User: A lone tyrosine stands out in the binding site on the bacterial ribonuclease VapC. How does a 64-residue minibinder meet it?

Target: MILLDTNIVVAYLNGRANLAQQIADHLPEIAIPSLVAAELYFGACASTRAEENLAKLDRFLQIIPTVNFDLSAARTCGTLKADLRKRGRPTGEVDAWIAAMALTHTATLVTHNTKDFQHIAGLRLEDWLATSS

Starting binder: ESESESEEEKEEQIEEFKKLAKNADEILEKLERKLRKRGYSEESIEEQKKKLVELFQLIYDYLQ

This is the structural model for those sequences.
């Protein structure tokens, strides 16, 4: 399973060709965390072309499945946040929830903000917007 | 979520996507070969190909 973070989905919806290729290369393994879907809907609603962006997002999420934040992810999230707090490395609330979903599903998280997640043990990260280096 | 890209950079990305979409048949054949090698049924392969076509069409519709 491969979970896409918000910045990856936004770049894809804006026509980034390498992301279209990456999504093609990894079907059927791709899914969207429900918390990422919430961020995407907020962004669409807050945009100047909200109706158009909502329609585009609705179509995208009808094609690519979402993964819900369930009780197992909640337990993982609580454990993760407590550990990071003890180590003096608190993380953002939404980032912790997304990371917990990836850990619970043994999924790779694809994000352009790998620095925000690098300190989380056991989390596999990829950046599909990184340049060739 | 709306700010990091210039209009010129956005235009270049859109043009690269259009080039990729013109090669959609090749991309679909690659997907078909990969899924067949993994043992997916013909029905499942067709489902994934339809998803990929819809994903490309989604972006292409908003580039017009």

Advisor: That is the target's Tyr12, touched by Leu55 and Ile59 in the binder's second helix. The first helix reaches target residues from Arg16 to Glu29. Every structure here, and every gain, loss or tie, is a computed estimate rather than a measurement.

User: Taking the starting binder as the incumbent, the best design so far, what does F17I/L55Q do?

Advisor: The predicted effect is strongly negative, and no reliable pose emerges. Phe17 originally rests on target Ala20, and Leu55 against target Tyr12, Phe60, Ile63 and Ile64. Polar glutamine probably suits that greasy patch poorly, though the two replacements are not separated.

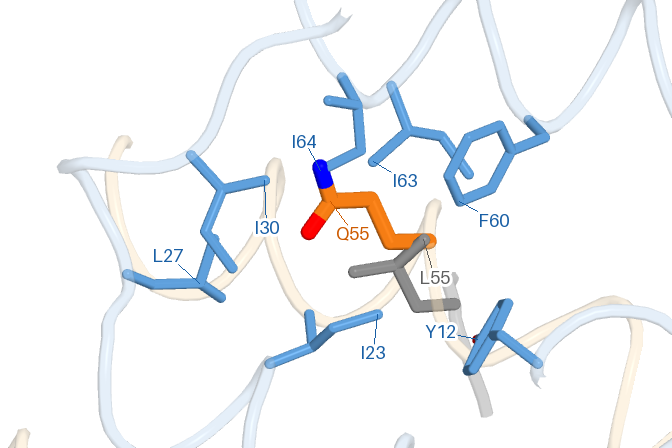
L55Q on the earlier design's pose, near target Tyr12, Phe60, Ile63 and Ile64, with the old side chain gray, the new orange and the target blue. The close-ups each come from a single predicted structure, whose polar contacts are dashed; the text follows the consensus of the predictions, so the two can differ.

User: What about Q48F, in the second helix?

Advisor: Its predicted effect is neutral. The ring keeps glutamine's contact with target Pro28 and adds Leu27, but binder Leu31 leaves Leu27 and Phe17 leaves target Ala20, perhaps cancelling the gain.

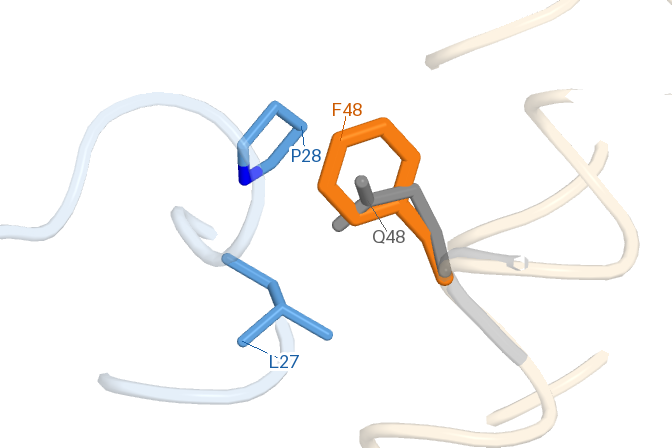
Q48F beside target Leu27 and Pro28.

User: And E1S/E3F/L35T?

Advisor: Neutral again. In the binder's previously unengaged N-terminal loop, Ser1 grazes target Ser47, while Phe3 meets target Val10, Gly43 and Ala44 and forms a backbone hydrogen bond with Asn14. In the first helix, Thr35 retains little of leucine's contact with target Pro28, which may offset this.

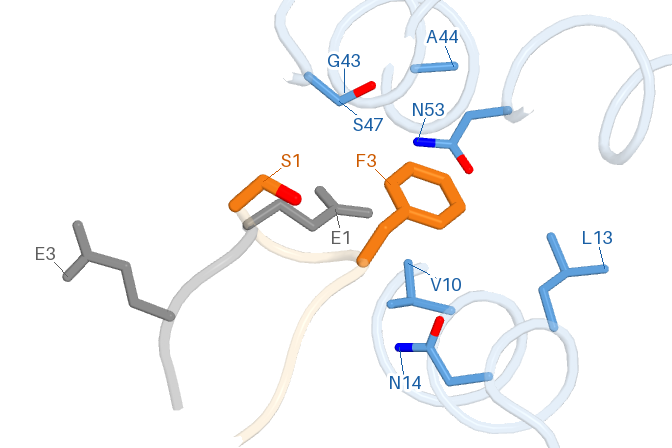
E3F and E1S, with the old binder laid onto the new pose, near target Val10, Asn14, Gly43, Ala44 and Ser47.

User: How does Q13F/K34R/L52F fare?

Advisor: The effect is predicted to be negative. In the incumbent, Gln13 touches target Arg16, Lys34 hydrogen-bonds to the backbone of target Asp25, and Leu52 sits on target Ala24. Three larger side chains may crowd the interface, but without a dependable pose the cause stays open.

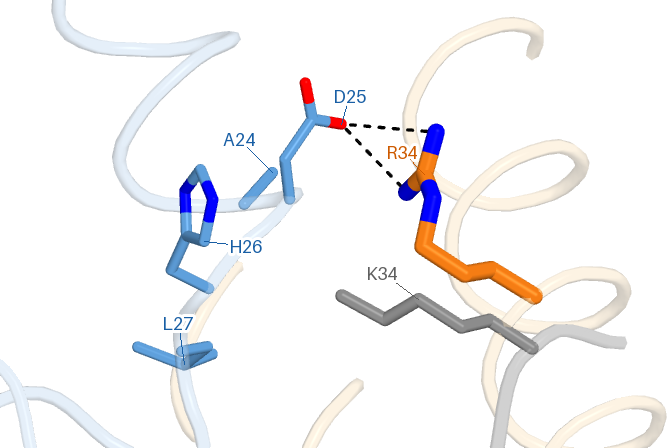
K34R near target Ala24, Asp25, His26 and Leu27.

User: What happens with E1S/E3F/S4D?

Advisor: A large positive effect is predicted, making this mutant the incumbent. Three positions without steady contacts now engage the target. Ser1 hydrogen-bonds to its Gly43 backbone and touches Ala46 and Ser47. Phe3 nestles among its Val10, Leu13, Gly43, Ala44, Ser47 and Asn53, while Asp4 hydrogen-bonds to its Thr48 side chain and backbone.

Compared with E1S/E3F/L35T, this mutant both adds Asp4 and keeps Leu35, so either could matter. Plausibly the polar anchors hold the ring in place.

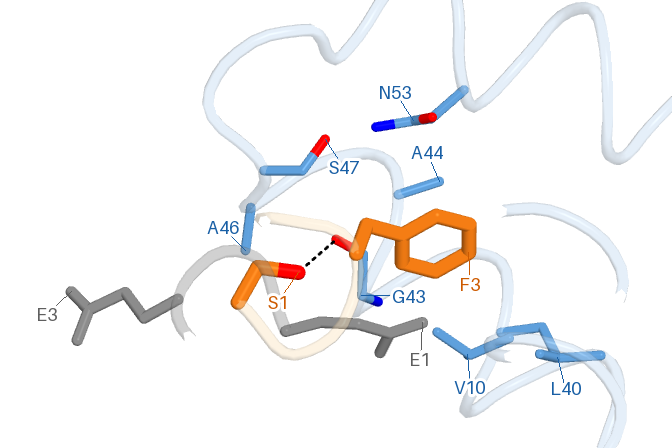
E3F and E1S, with the old binder laid onto the new pose, near target Val10, Gly43, Ala44, Ala46, Ser47 and Asn53.

User: From there, what does E5S/L52Y/Y62F do?

Advisor: It has a strongly negative predicted effect. Ser5 only brushes target Asn14, where glutamate made fuller contact. Tyr52 keeps target Ala24 but loses Leu27, and Phe62 keeps target Lys56 but loses Glu52. Binder Phe3 also sheds contacts, so the damage may be shared.

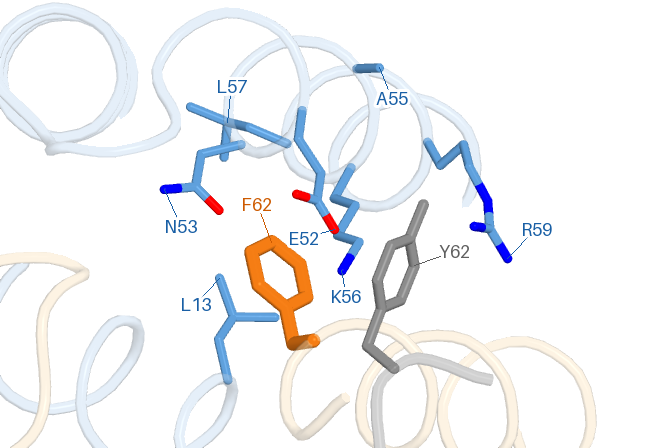
Y62F near target Glu52, Lys56 and Arg59.

User: And F17Y/R38P/E54F?

Advisor: Here too the prediction is sharply negative. Tyr17 adds target Gly15 to Ala20, and Phe54 adds target Arg59 to Ile63. However, Pro38 gives up arginine's salt bridge with target Glu29, and binder Tyr40 and Leu55 lose target Pro28 and Tyr12, respectively. Proline may also distort the end of the first helix.

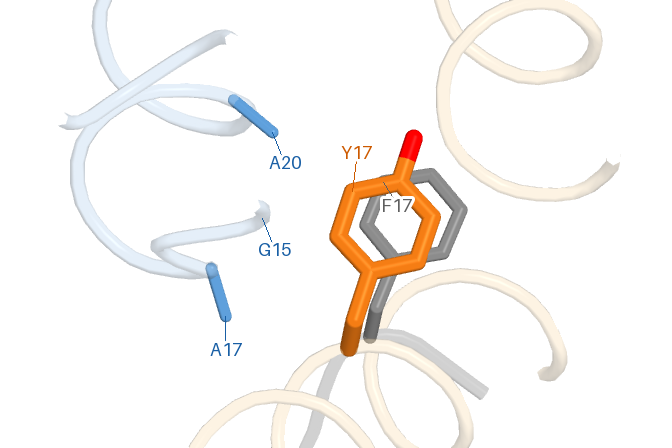
F17Y beside target Gly15, Ala17 and Ala20.

User: What comes of E5I/F17I?

Advisor: The predicted effect is positive, and both replacements carry forward. Ile5 touches target Asn14, as glutamate did, while Ile17 leaves target Ala20 and skims Gly15 and Ala17. Binder Ser2 takes over Phe3's backbone bond to target Asn14, and Ile59 reaches target Gly15. A smaller residue at 17 may let the binder settle differently, though neither replacement is isolated. The result also points to L55Q as the likelier problem in F17I/L55Q.

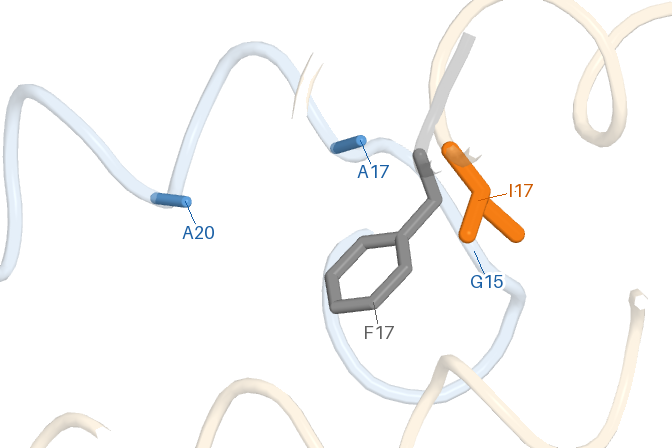
F17I beside target Gly15, Ala17 and Ala20.

User: What about L52M alone?

Advisor: The prediction is essentially unchanged, so Leu52 stays. Flexible methionine adds target Ala20 and Ile23 to leucine's Ala24 and Leu27. Meanwhile binder Lys34 loses two hydrogen bonds to the target backbone and Phe56 leaves target Ala20, suggesting an even trade.

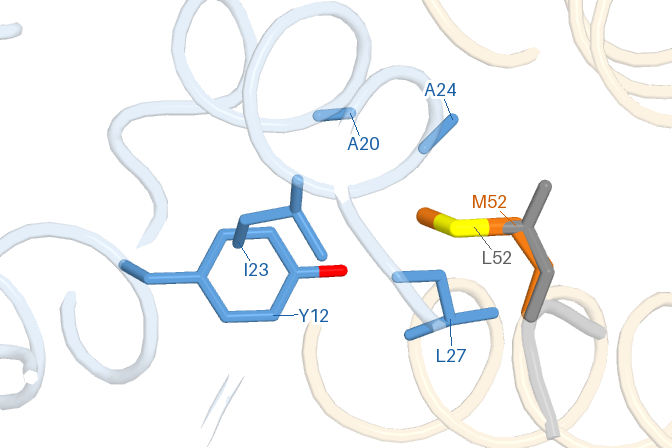
L52M among target Ala20, Ile23, Ala24 and Leu27.

User: How does F3L/L20I compare?

Advisor: Its predicted effect is large and negative. Leu3 keeps target Val10, Ala44 and Asn53 and picks up Leu13, but loses Leu40 and Gly43, and binder Ser1 lets go. Ile20 keeps target Ala17 but loses Ala20. Leucine may fill the ring's space poorly, although L20I could contribute.

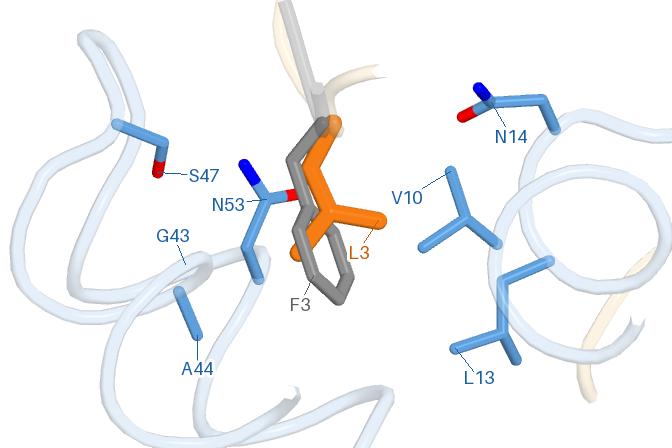
F3L near target Val10, Leu13, Gly43, Ala44 and Asn53.

User: And Q13N, in the first helix?

Advisor: This has a positive predicted effect and gives a new incumbent. Asparagine keeps glutamine's contacts with target Gly15 and Arg16 and adds a hydrogen bond to the target's Asn14 backbone. Binder Glu16 also gains bonds to the backbone of target Ala17 and Asn18. The shorter amide seems better placed for this stretch.

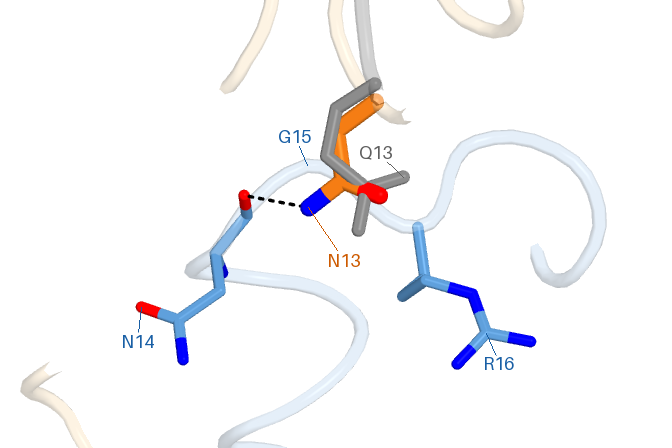
Q13N beside target Asn14, Gly15 and Arg16.

User: What does F3I do?

Advisor: The predicted effect is negative. Isoleucine retains target Ala44 and Asn53 but loses Val10, Leu13, Gly43 and Ser47, and binder Ser1 loses its hold. This lone replacement suggests that hydrophobicity is not enough: the ring's size and shape matter.

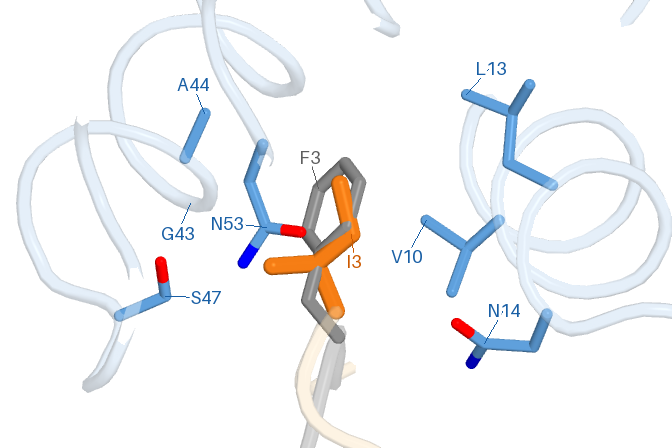
F3I near target Val10, Leu13, Gly43, Ala44, Ser47 and Asn53.

User: And F3A/E16W?

Advisor: A strongly negative effect is predicted. Ala3 holds none of the ring's contacts, and binder Ser1 again detaches. Trp16 lies against target Ala17 and Asn18 without glutamate's hydrogen bonds to their backbone. Both losses probably count.

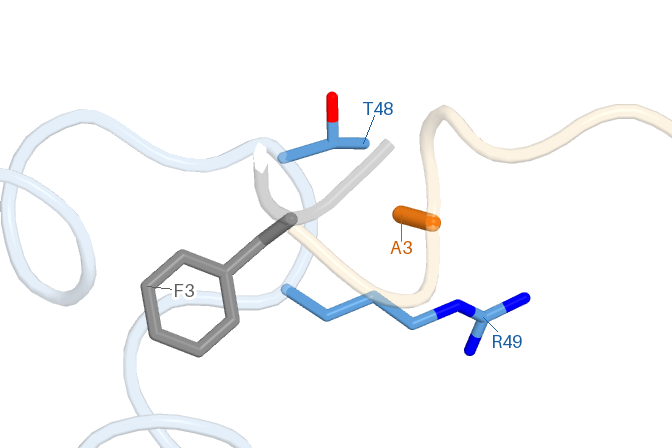
F3A, with the old binder laid onto the new pose, and target Thr48 and Arg49.

User: What about D4R/L20K/F56A?

Advisor: The predicted effect is heavily negative. Arg4 loses aspartate's grip on target Ser47 and Thr48, perhaps repelled by nearby Arg49, and binder Ser1 comes away too. Lys20 only grazes target Ala17 and Gln21, whereas leucine covered Ala17 and Ala20. Ala56 loses target Ala20. New salt bridges to target Arg16 and Asp25 do not compensate.

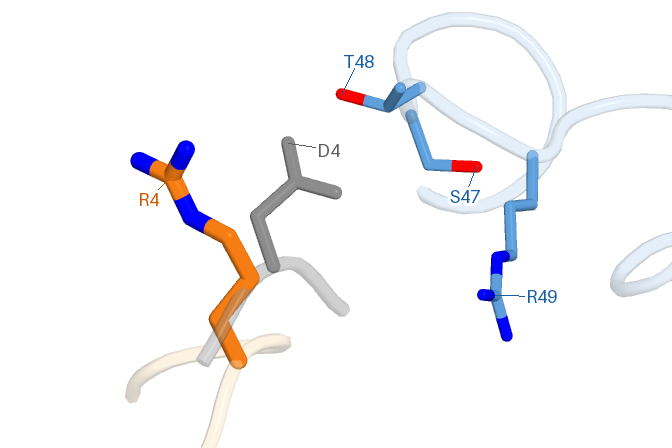
D4R near target Ser47, Thr48 and Arg49.

User: How does S1E/K10Y/N13Q fare?

Advisor: It comes out negative in the predictions. Glu1 trades serine's bond to target Gly43 for contact with target Asn7 and Val10, and Gln13 loses the bond to target Asn14. Tyr10 removes a lysine's positive charge near target Arg49 but finds no steady contact. Any relief is apparently outweighed.

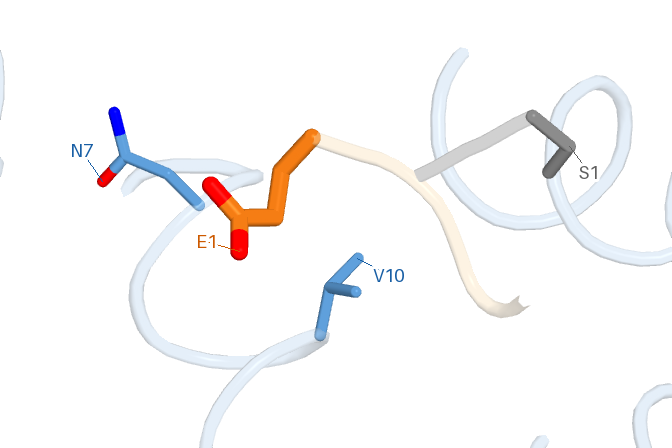
S1E, with the old binder laid onto the new pose, near target Asn7 and Val10.

User: And I17S/I59K?

Advisor: The predicted effect is negative, by a wide margin. Ser17 hydrogen-bonds to the backbone of target Gly15, and Lys59 to that of target Arg16, while still touching Tyr12 and Gly15. Both lose isoleucine's contact with target Ala17, as does binder Leu20. The new bonds probably cannot repay lost nonpolar packing and a partly buried charge.

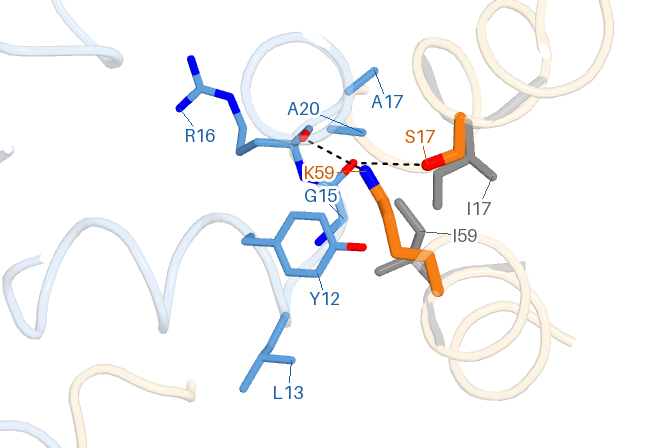
I59K and I17S near target Tyr12, Gly15, Arg16 and Ala17.

User: Which design is best overall?

Advisor: The one carrying E1S/E3F/S4D/E5I/Q13N/F17I, with a confident modelled interface and a large positive predicted effect relative to the start.

Final binder: SSFDISEEEKEENIEEIKKLAKNADEILEKLERKLRKRGYSEESIEEQKKKLVELFQLIYDYLQ

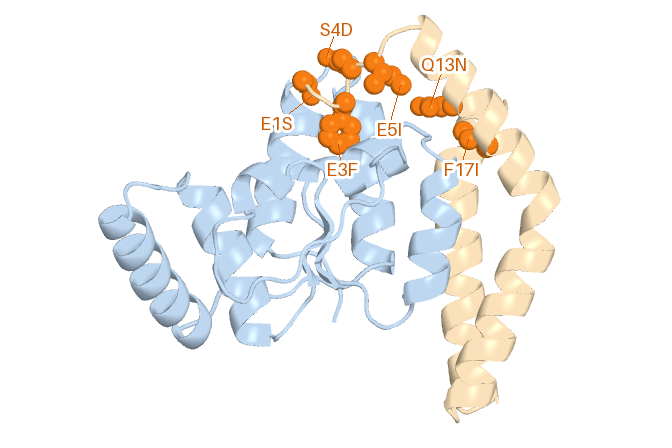
The final complex, with the target pale blue, the binder pale orange and side chains that differ from the start as orange spheres.

User: So what does this target want from a binder?

Advisor: The predictions favor phenylalanine at binder position 3, against target Val10, Leu13, Gly43 and Ala44, flanked by Ser1 and Asp4 bonding to target Gly43 and Thr48. They also favor a short amide at 13 for the target's Asn14 backbone. Phe3 and Asn13 have the clearest support, from single replacements.

Evidence from combined replacements points to nonpolar side chains at binder positions 17, 20, 55 and 59, covering target Tyr12, Ala17, Ala20 and Phe60, along with Ile5 on target Asn14. It also supports keeping binder Glu16 for backbone hydrogen bonds and Arg38 for target Glu29.

The predictions argue against smaller side chains at 3 and, less directly, positive charge at 4, proline at 38 and polar residues in the nonpolar patches. Extra hydrophobic contact at 48 or 52 brings no predicted gain.